Client: The target is a bacterial DUF4240 domain-containing protein.

Target sequence: MDLKDFWAIIQDVHDRSDGDMEAKCDRLQTQLAGLSAEEAIAFSQHFDALMDRAYDWSLWGAAYLLQGGCSDDAFSDFRASLISRGQAAYETAIANPDAIDITDFDEEAWFFEGFQYAVADGVEAAAGFSPPRLQPHPNQPSGEEWQEEELEQLLPRLTALMEAADSD

Starting minibinder: DEEIKRFLKEFWEEVQELYKAGRATRKEIRRVYRKLFRRYSRNPDIDKEELSREGEKLLEELKEKYVR

Modelled complex:
């Protein structure tokens, strides 16, 4: 299984779930259970690599604006939920977090804890064990750490959109 | 800490107004929280970690009490 196959699974599950994150998690686990052990291991490795790539200060800044504060655990939920939305949404957010499309923003769906557990459970069911990571967890995010007061300048489009959305 | 108390009081008051107006949904309570958190977190002297901890605690309590 290469990365193209990974995204095909993610996209199919996303398209069939109509924004319902619990349905998405159930469908993912069903589809992963049909994989060979070798395919499930590769899926897990792609997911881990995409989670690590998303561990970035600028992306965390976007999550911070979207949630109103964002812990490391909440950022983990955000990164997994972002992957679950498909390659186009993921690559947009990685390339420019300020360009994230919030048209249908739903905090509970966009910070959904269950998706990374659905991946882990589905992979374990298919592989017969929890695959080890290829690379250690990053010790810190990539990019430049921000101070909260800098986010308006760093992410001006998202700041303006969230201020307008939060208005009465 | 005085700023944090002011934040918590203002958040509680706005949620009470949402409730009285029949608008106390999970989405509206999060919107109010996000609006107030952004305003208070811009103060460089405020303890952002305590603001987040106390704010999320009250947020969960208010969602439990008023949304169901």
């Amino acid at each position: 299984m290469d990365l193209k196959d990974f995204w095909a699974i993610i996209q199919d599950v996303h398209d069939r779930s109509d924004g319902d994150m619990e349905a998405k998690c159930d469908r993912l686990q069903t589809q992963l259970a049909g994989l060979s052990a070798e395919e499930a291991i590769a899926f897990s490795q792609h997911f881990d690599a995409l989670m690590d790539r998303a561990y970035d200060w600028s992306l965390w800044g976007a999550a911070y604006l979207l949630q109103g504060g964002c812990s490391d655990d909440a950022f983990s939920d955000f990164r997994a939920s972002l992957i679950s939305r498909g390659q186009a949404a993921y690559e947009t957010a990685i390339a420019n977090p300020d360009a994230i499309d919030i048209t249908d923003f739903d905090e509970e769906a966009w910070f959904f804890e269950g998706f990374q557990y659905a991946v882990a459970d589905g992979v374990e069911a298919a592989a017969g064990f929890s695959p080890p990571r290829l690379q250690p967890h990053p010790n810190q995010p990539s990019g430049e750490e921000w101070q909260e007061e800098e986010l308006e300048q760093l992410l001006p489009r998202l700041t303006a959109l969230m201020e307008a959305a939060d208005s009465d | 800490d005085e700023e944090i108390k002011r934040f918590l009081k203002e958040f509680w008051e706005e949620v009470q107004e949402l409730y009285k107006a029949g608008r106390a949904t999970r989405k509206e309570i999060r919107r109010v929280y996000r609006k107030l958190f952004r305003r208070y977190s811009r103060n460089p002297d405020i303890d952002k970690e305590e603001l987040s901890r106390e704010g999320e605690k009250l947020l969960e309590e208010l969602k439990e009490k008023y949304v169901r």

Consultant: Every structure and binding effect here is computed, not measured.

Client: What does R30->K/L36->A do to the binder?

Consultant: On its second helix, R30 hydrogen-bonds to the target's Q67 backbone and forms a salt bridge with E107, while L36 has no lasting contact. The pair gives a large predicted gain and becomes the baseline. K30 keeps arginine's contacts, but the binder shifts: R31 lets go of the target's D166 and D168, while R34, S41 and E49 reach its L66 backbone, E148 and S71, respectively. That reseating may explain the gain, though neither substitution can be credited alone.

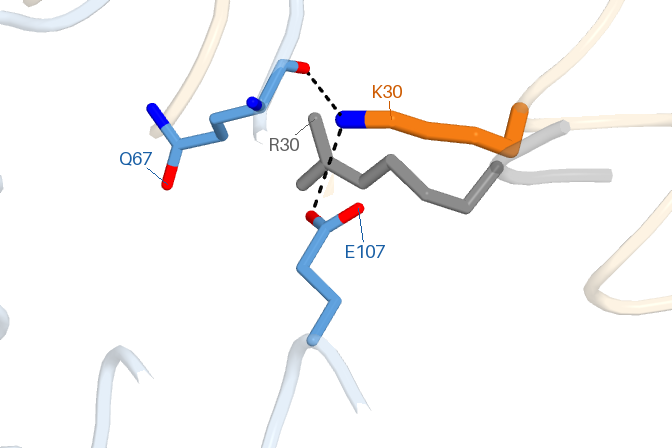
R30->K beside the target's Q67 and E107, with the old side chain gray, the new one orange and target residues blue. Throughout, dashed lines are the polar contacts of just the one model drawn; the text follows the consensus of the predictions, so the two can differ.

Client: What about R38->Q/E56->M?

Consultant: R38 has no regular partner in this baseline; E56, on the third helix, hydrogen-bonds to the target's Q67 and S71. The predicted loss is large, with no reliable placement of the binder. Methionine cannot replace those bonds, a plausible cause, although R38->Q may contribute.

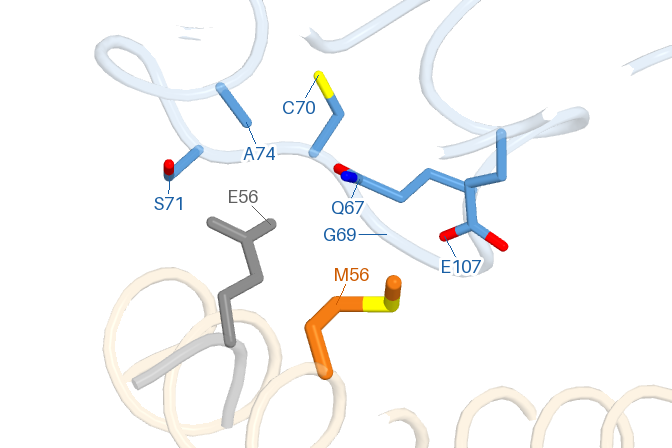
E56->M near the target's Q67, S71 and neighboring residues.

Client: And R34->Q/S52->W?

Consultant: R34 bonds to the target's L66 backbone. S52, on the third helix, bonds to the C70 backbone and rests against C70 and S71 in a target loop. A large predicted loss follows, and the binding position is uncertain. Glutamine lacks arginine's reach and charge, and tryptophan may crowd the loop.

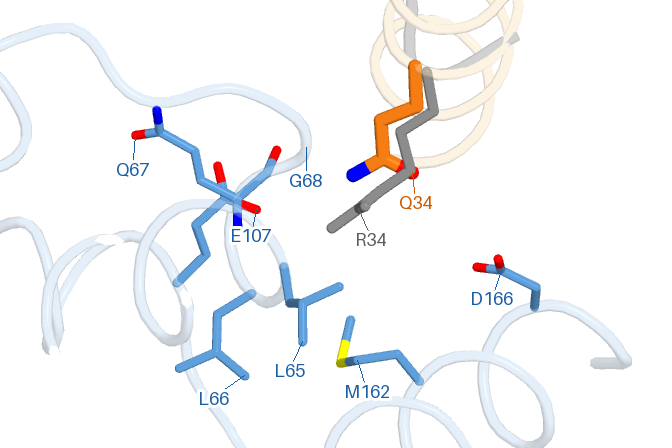
R34->Q on the baseline pose, near the target's L66, Q67 and D166.

Client: How does R34->L/R53->K fare?

Consultant: Besides R34's bond to L66, this alters R53, which forms a salt bridge with the target's D73. It brings a large predicted loss. The binder sits differently, with L34 only grazing the target's Y117 and K53 unpartnered. Leucine's side chain cannot hydrogen-bond, which may matter.

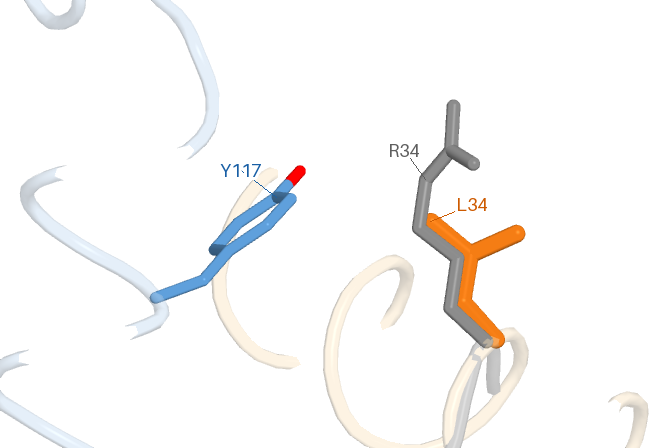
R34->L near the target's Y117, with the binders superposed.

Client: What happens with R34->K/S41->D?

Consultant: R34 holds the L66 backbone, and S41, also on the second helix, hydrogen-bonds to the target's E148. The result is a predicted loss. In a different pose, K34 pairs with the target's E113 and D41 finds no stable partner. Lysine may not reproduce arginine's bonding geometry, or E148 may repel the aspartate.

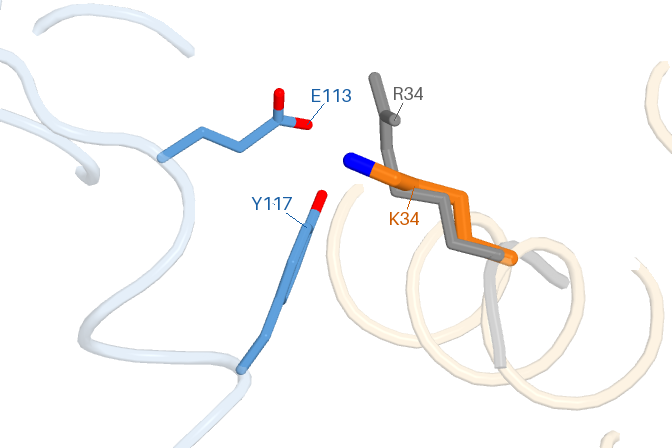
R34->K near the target's E113 and Y117, with the binders superposed.

Client: What about F37->I/K63->M?

Consultant: F37 lies against the target's Y64, G68 and G69, while K63, on the third helix, forms a salt bridge with E108. Together they give a large predicted loss. The pose changes, and neither new residue keeps a contact. Glycines leave backbone exposed, which a flat ring probably covers better than branched isoleucine, but the lost salt bridge could also count.

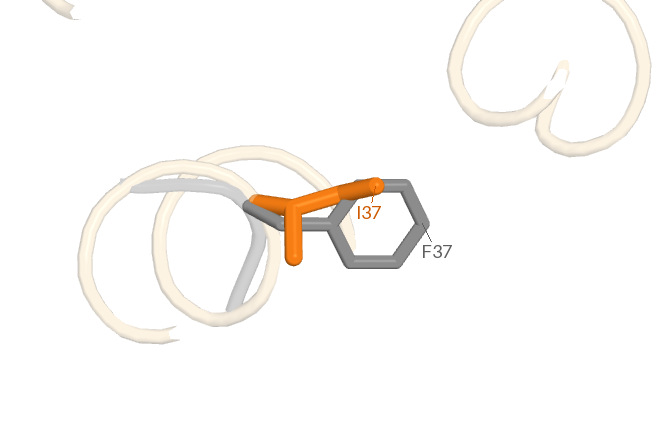
F37->I, with the binders superposed.

Client: And R34->E/R53->K?

Consultant: These arginines engage the target's L66 backbone and D73, respectively. Replacing them causes a predicted loss. The binder relocates, E34 brushes Y117, and K53 has no consistent partner. Glutamate cannot donate the bond to L66, though the contacts don't explain why it fares better than leucine did.

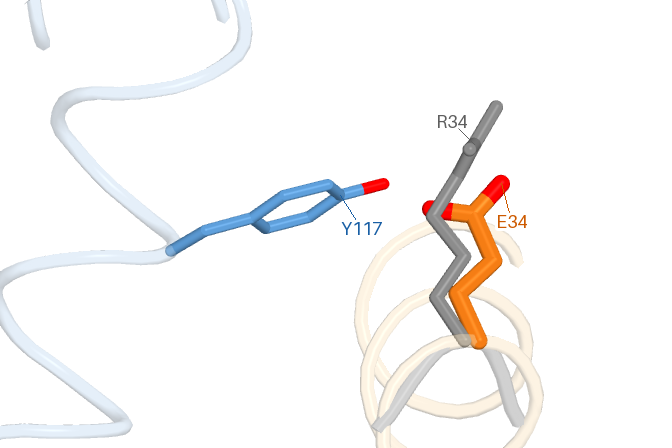
R34->E near the target's Y117, with the binders superposed.

Client: What does K30->Q do alone?

Consultant: K30 bonds to the target's Q67 backbone and both touches E107 and pairs with its charge. This is a predicted gain, and the candidate becomes the baseline. Q30 keeps the bond and the packing without the salt bridge. R34 now nestles against Q67 and G68, and R31 against D166. Position 30 apparently needs no charge, and a shorter hydrogen-bond donor may let its neighbors settle closer.

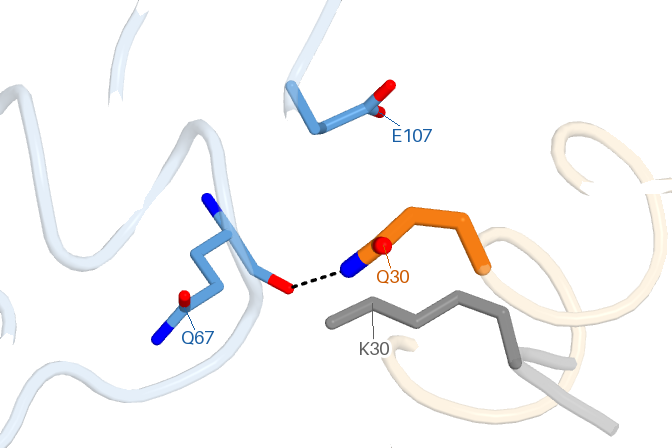
K30->Q beside the target's Q67 and E107.

Client: How about R34->I/R53->E?

Consultant: R34 now bonds to L66, lies along the target's Q67, G68 and M162, and forms salt bridges with E107 and D166. R53 still pairs with D73. The candidate suffers a large predicted loss, with no dependable pose. Isoleucine cannot make R34's polar contacts, and D73 may repel E53.

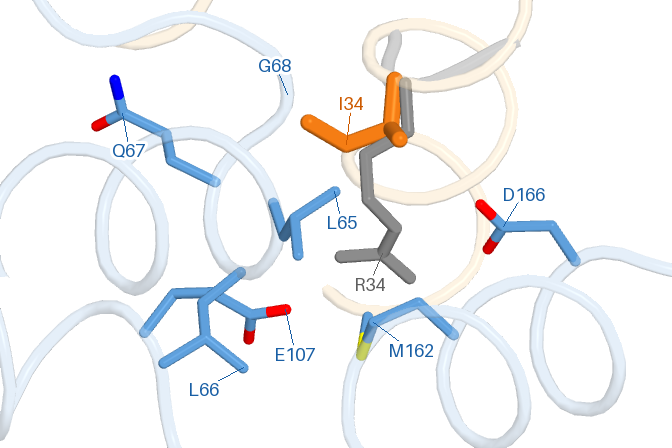
R34->I on the baseline pose, near the target's L66, E107, M162 and D166.

Client: And S52->L?

Consultant: S52 sits against the target's C70 and S71, bonding to the C70 backbone. Leucine produces a predicted loss. It touches G69 and S71 without that bond, and R34 loses L66 and E107, although R31 gains a bond to D166. The extra bulk probably nudges the binder out of position.

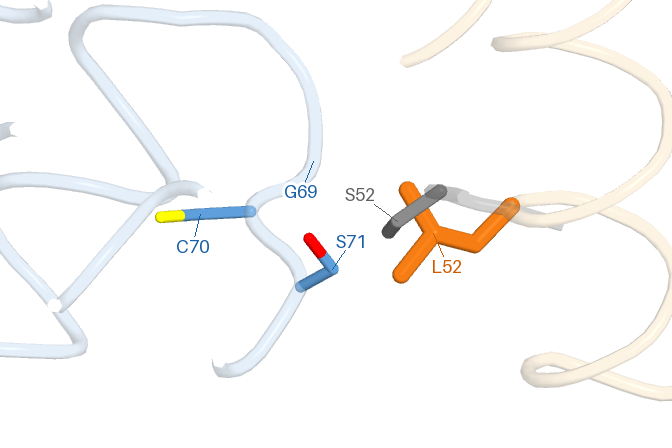
S52->L beside the target's G69, C70 and S71.

Client: What about K48->L/S52->Y?

Consultant: K48, on the third helix, only skims the target's Y64 and E148; S52 fits against C70 and S71. Here the predicted loss is large, and no convincing pose emerges. Tyrosine crowding the loop would fit the other bulky residues at 52, but this pair doesn't isolate it.

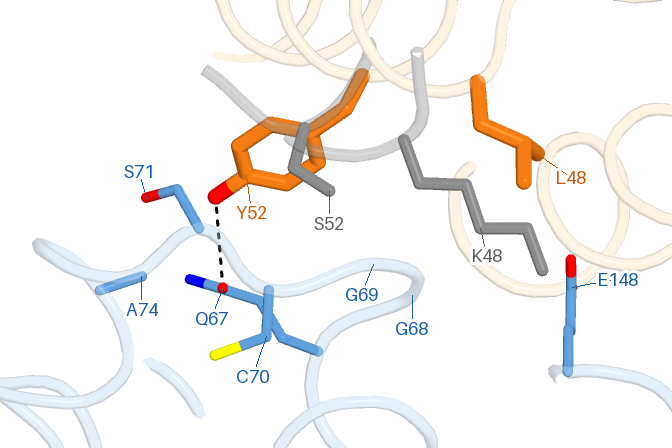
K48->L/S52->Y near the target's G69, C70, S71 and E148.

Client: How does R26->N fare?

Consultant: R26, on the second helix, makes only glancing contact with the target's E108. Predicted binding is essentially unchanged, so the baseline stays. N26 rests against E108, suggesting that charge here adds little.

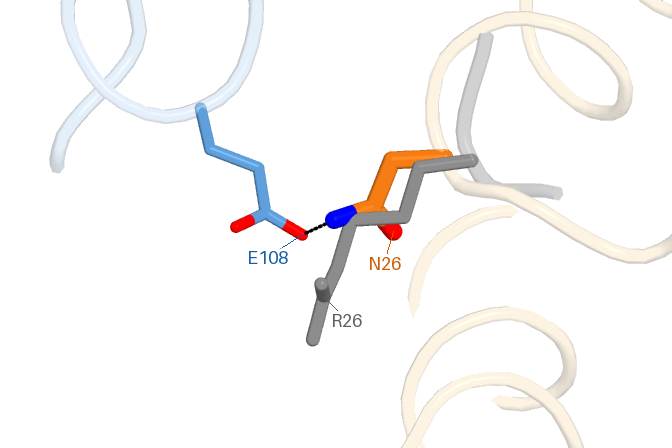
R26->N beside the target's E108.

Client: And E56->F?

Consultant: E56 hydrogen-bonds to the target's Q67 and S71, including the S71 backbone. This substitution alone causes a large predicted loss. F56 hardly reaches Q67, and R34 loses L66, G68 and E107; new contacts from R31 and R38 don't compensate. The site seems to need a hydrogen-bond acceptor, which the ring lacks.

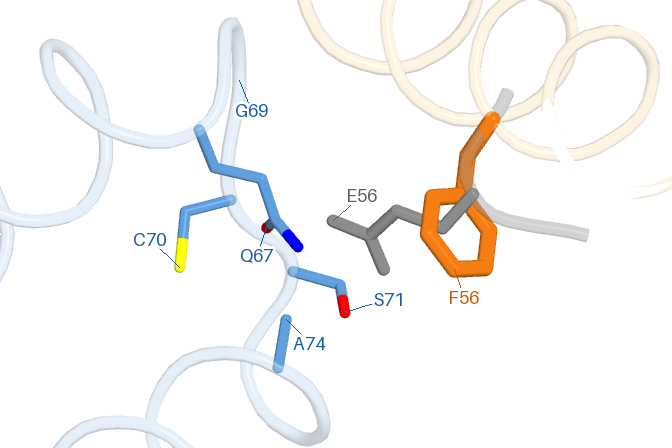
E56->F near the target's Q67, S71 and A74.

Client: What does S41->A/K48->L do?

Consultant: S41 bonds to the target's E148, while K48 lightly touches E148 and Y64. A predicted gain makes this the baseline. A41 and L48 both pack against E148, though R38 loses a salt bridge with the target's E163. Nonpolar contact with the glutamate's carbon chain may be worth more than the serine bond, but the substitutions' shares are unknown. L48 is tolerated here, which points to tyrosine in the earlier pair.

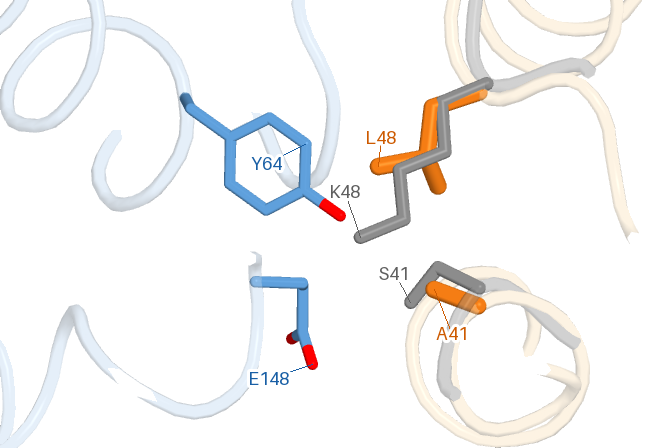
S41->A/K48->L beside the target's Y64 and E148.

Client: What about E49->I?

Consultant: E49, on the third helix, touches the target's S71 and hydrogen-bonds to the D72 backbone. Isoleucine leads to a large predicted loss and leaves the pose unresolved. It probably leaves that backbone group without a partner.

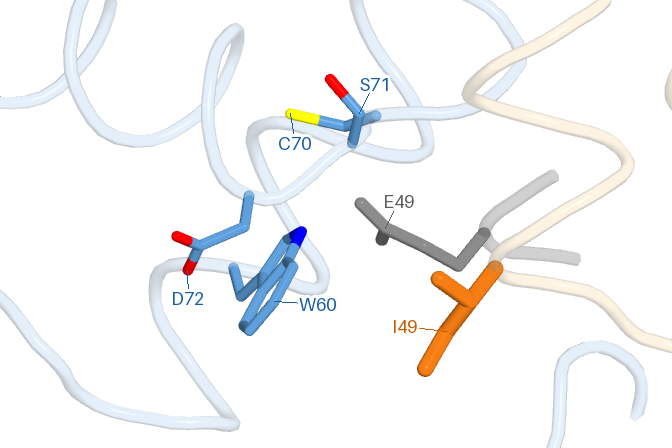
E49->I near the target's W60, C70, S71 and D72.

Client: And F37->L/E56->A?

Consultant: F37 covers the target's Y64, G68 and G69, and E56 bonds to Q67 and S71. The predicted loss is large, with no trustworthy pose. Losing either the flat ring or the carboxylate could explain it.

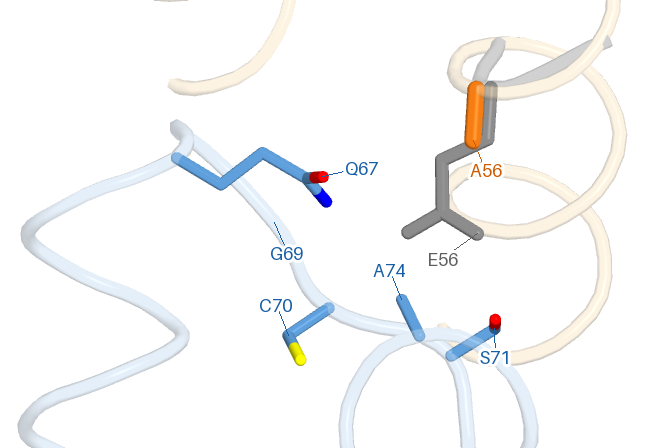
E56->A on the baseline pose, near the target's Q67 and S71.

Client: What happens with S52->A?

Consultant: S52 packs against the target's C70 and S71 and bonds to the C70 backbone. There is no appreciable predicted change, and the baseline stands. A52 keeps the packing without the bond, and E49 gains contact with D72. Small size therefore seems to matter more than the hydroxyl.

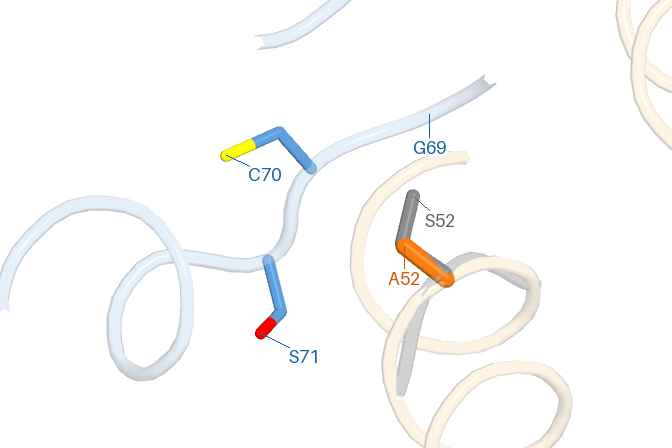
S52->A beside the target's G69, C70 and S71.

Client: Which design is best overall?

Consultant: The one carrying R30->Q/L36->A/S41->A/K48->L, a large predicted gain over the start, with a confidently modelled interface.

Its sequence: DEEIKRFLKEFWEEVQELYKAGRATRKEIQRVYRKAFRRYARNPDIDLEELSREGEKLLEELKEKYVR

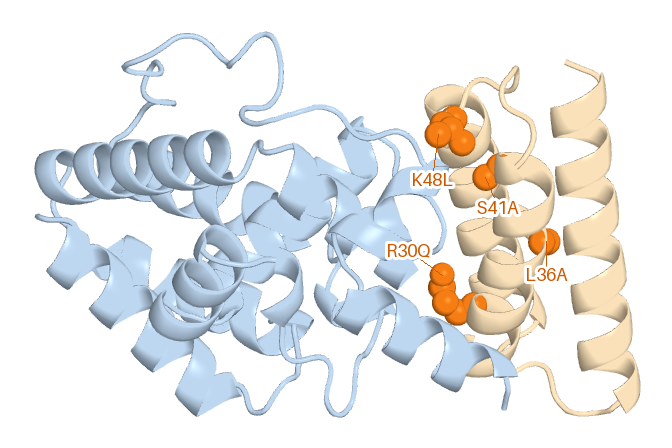
The final complex, with the target pale blue, the binder pale orange and side chains that differ from the start as orange spheres.

Client: What does this target want from a binder?

Consultant: The predictions favor two helices gripping the target's stretch from Y64 to D72, often by its backbone. On one, the binder's Q30 bonds to Q67, R34 links L66 with D166, and F37 covers Y64 and the glycines, with R31 and K35 also holding D166. Every candidate replacing R34 or F37 shows a predicted loss, though always alongside another substitution.

On the other helix, they favor hydrogen-bonding glutamates at 49 and 56, and serine or alanine at 52. Nonpolar A41 and L48 together suit the target's E148. Although the target is acidic, positive charge appears dispensable at 26, 30 and 48. The clearest things to avoid are bulk at 52 and hydrophobic replacements for E49 or E56.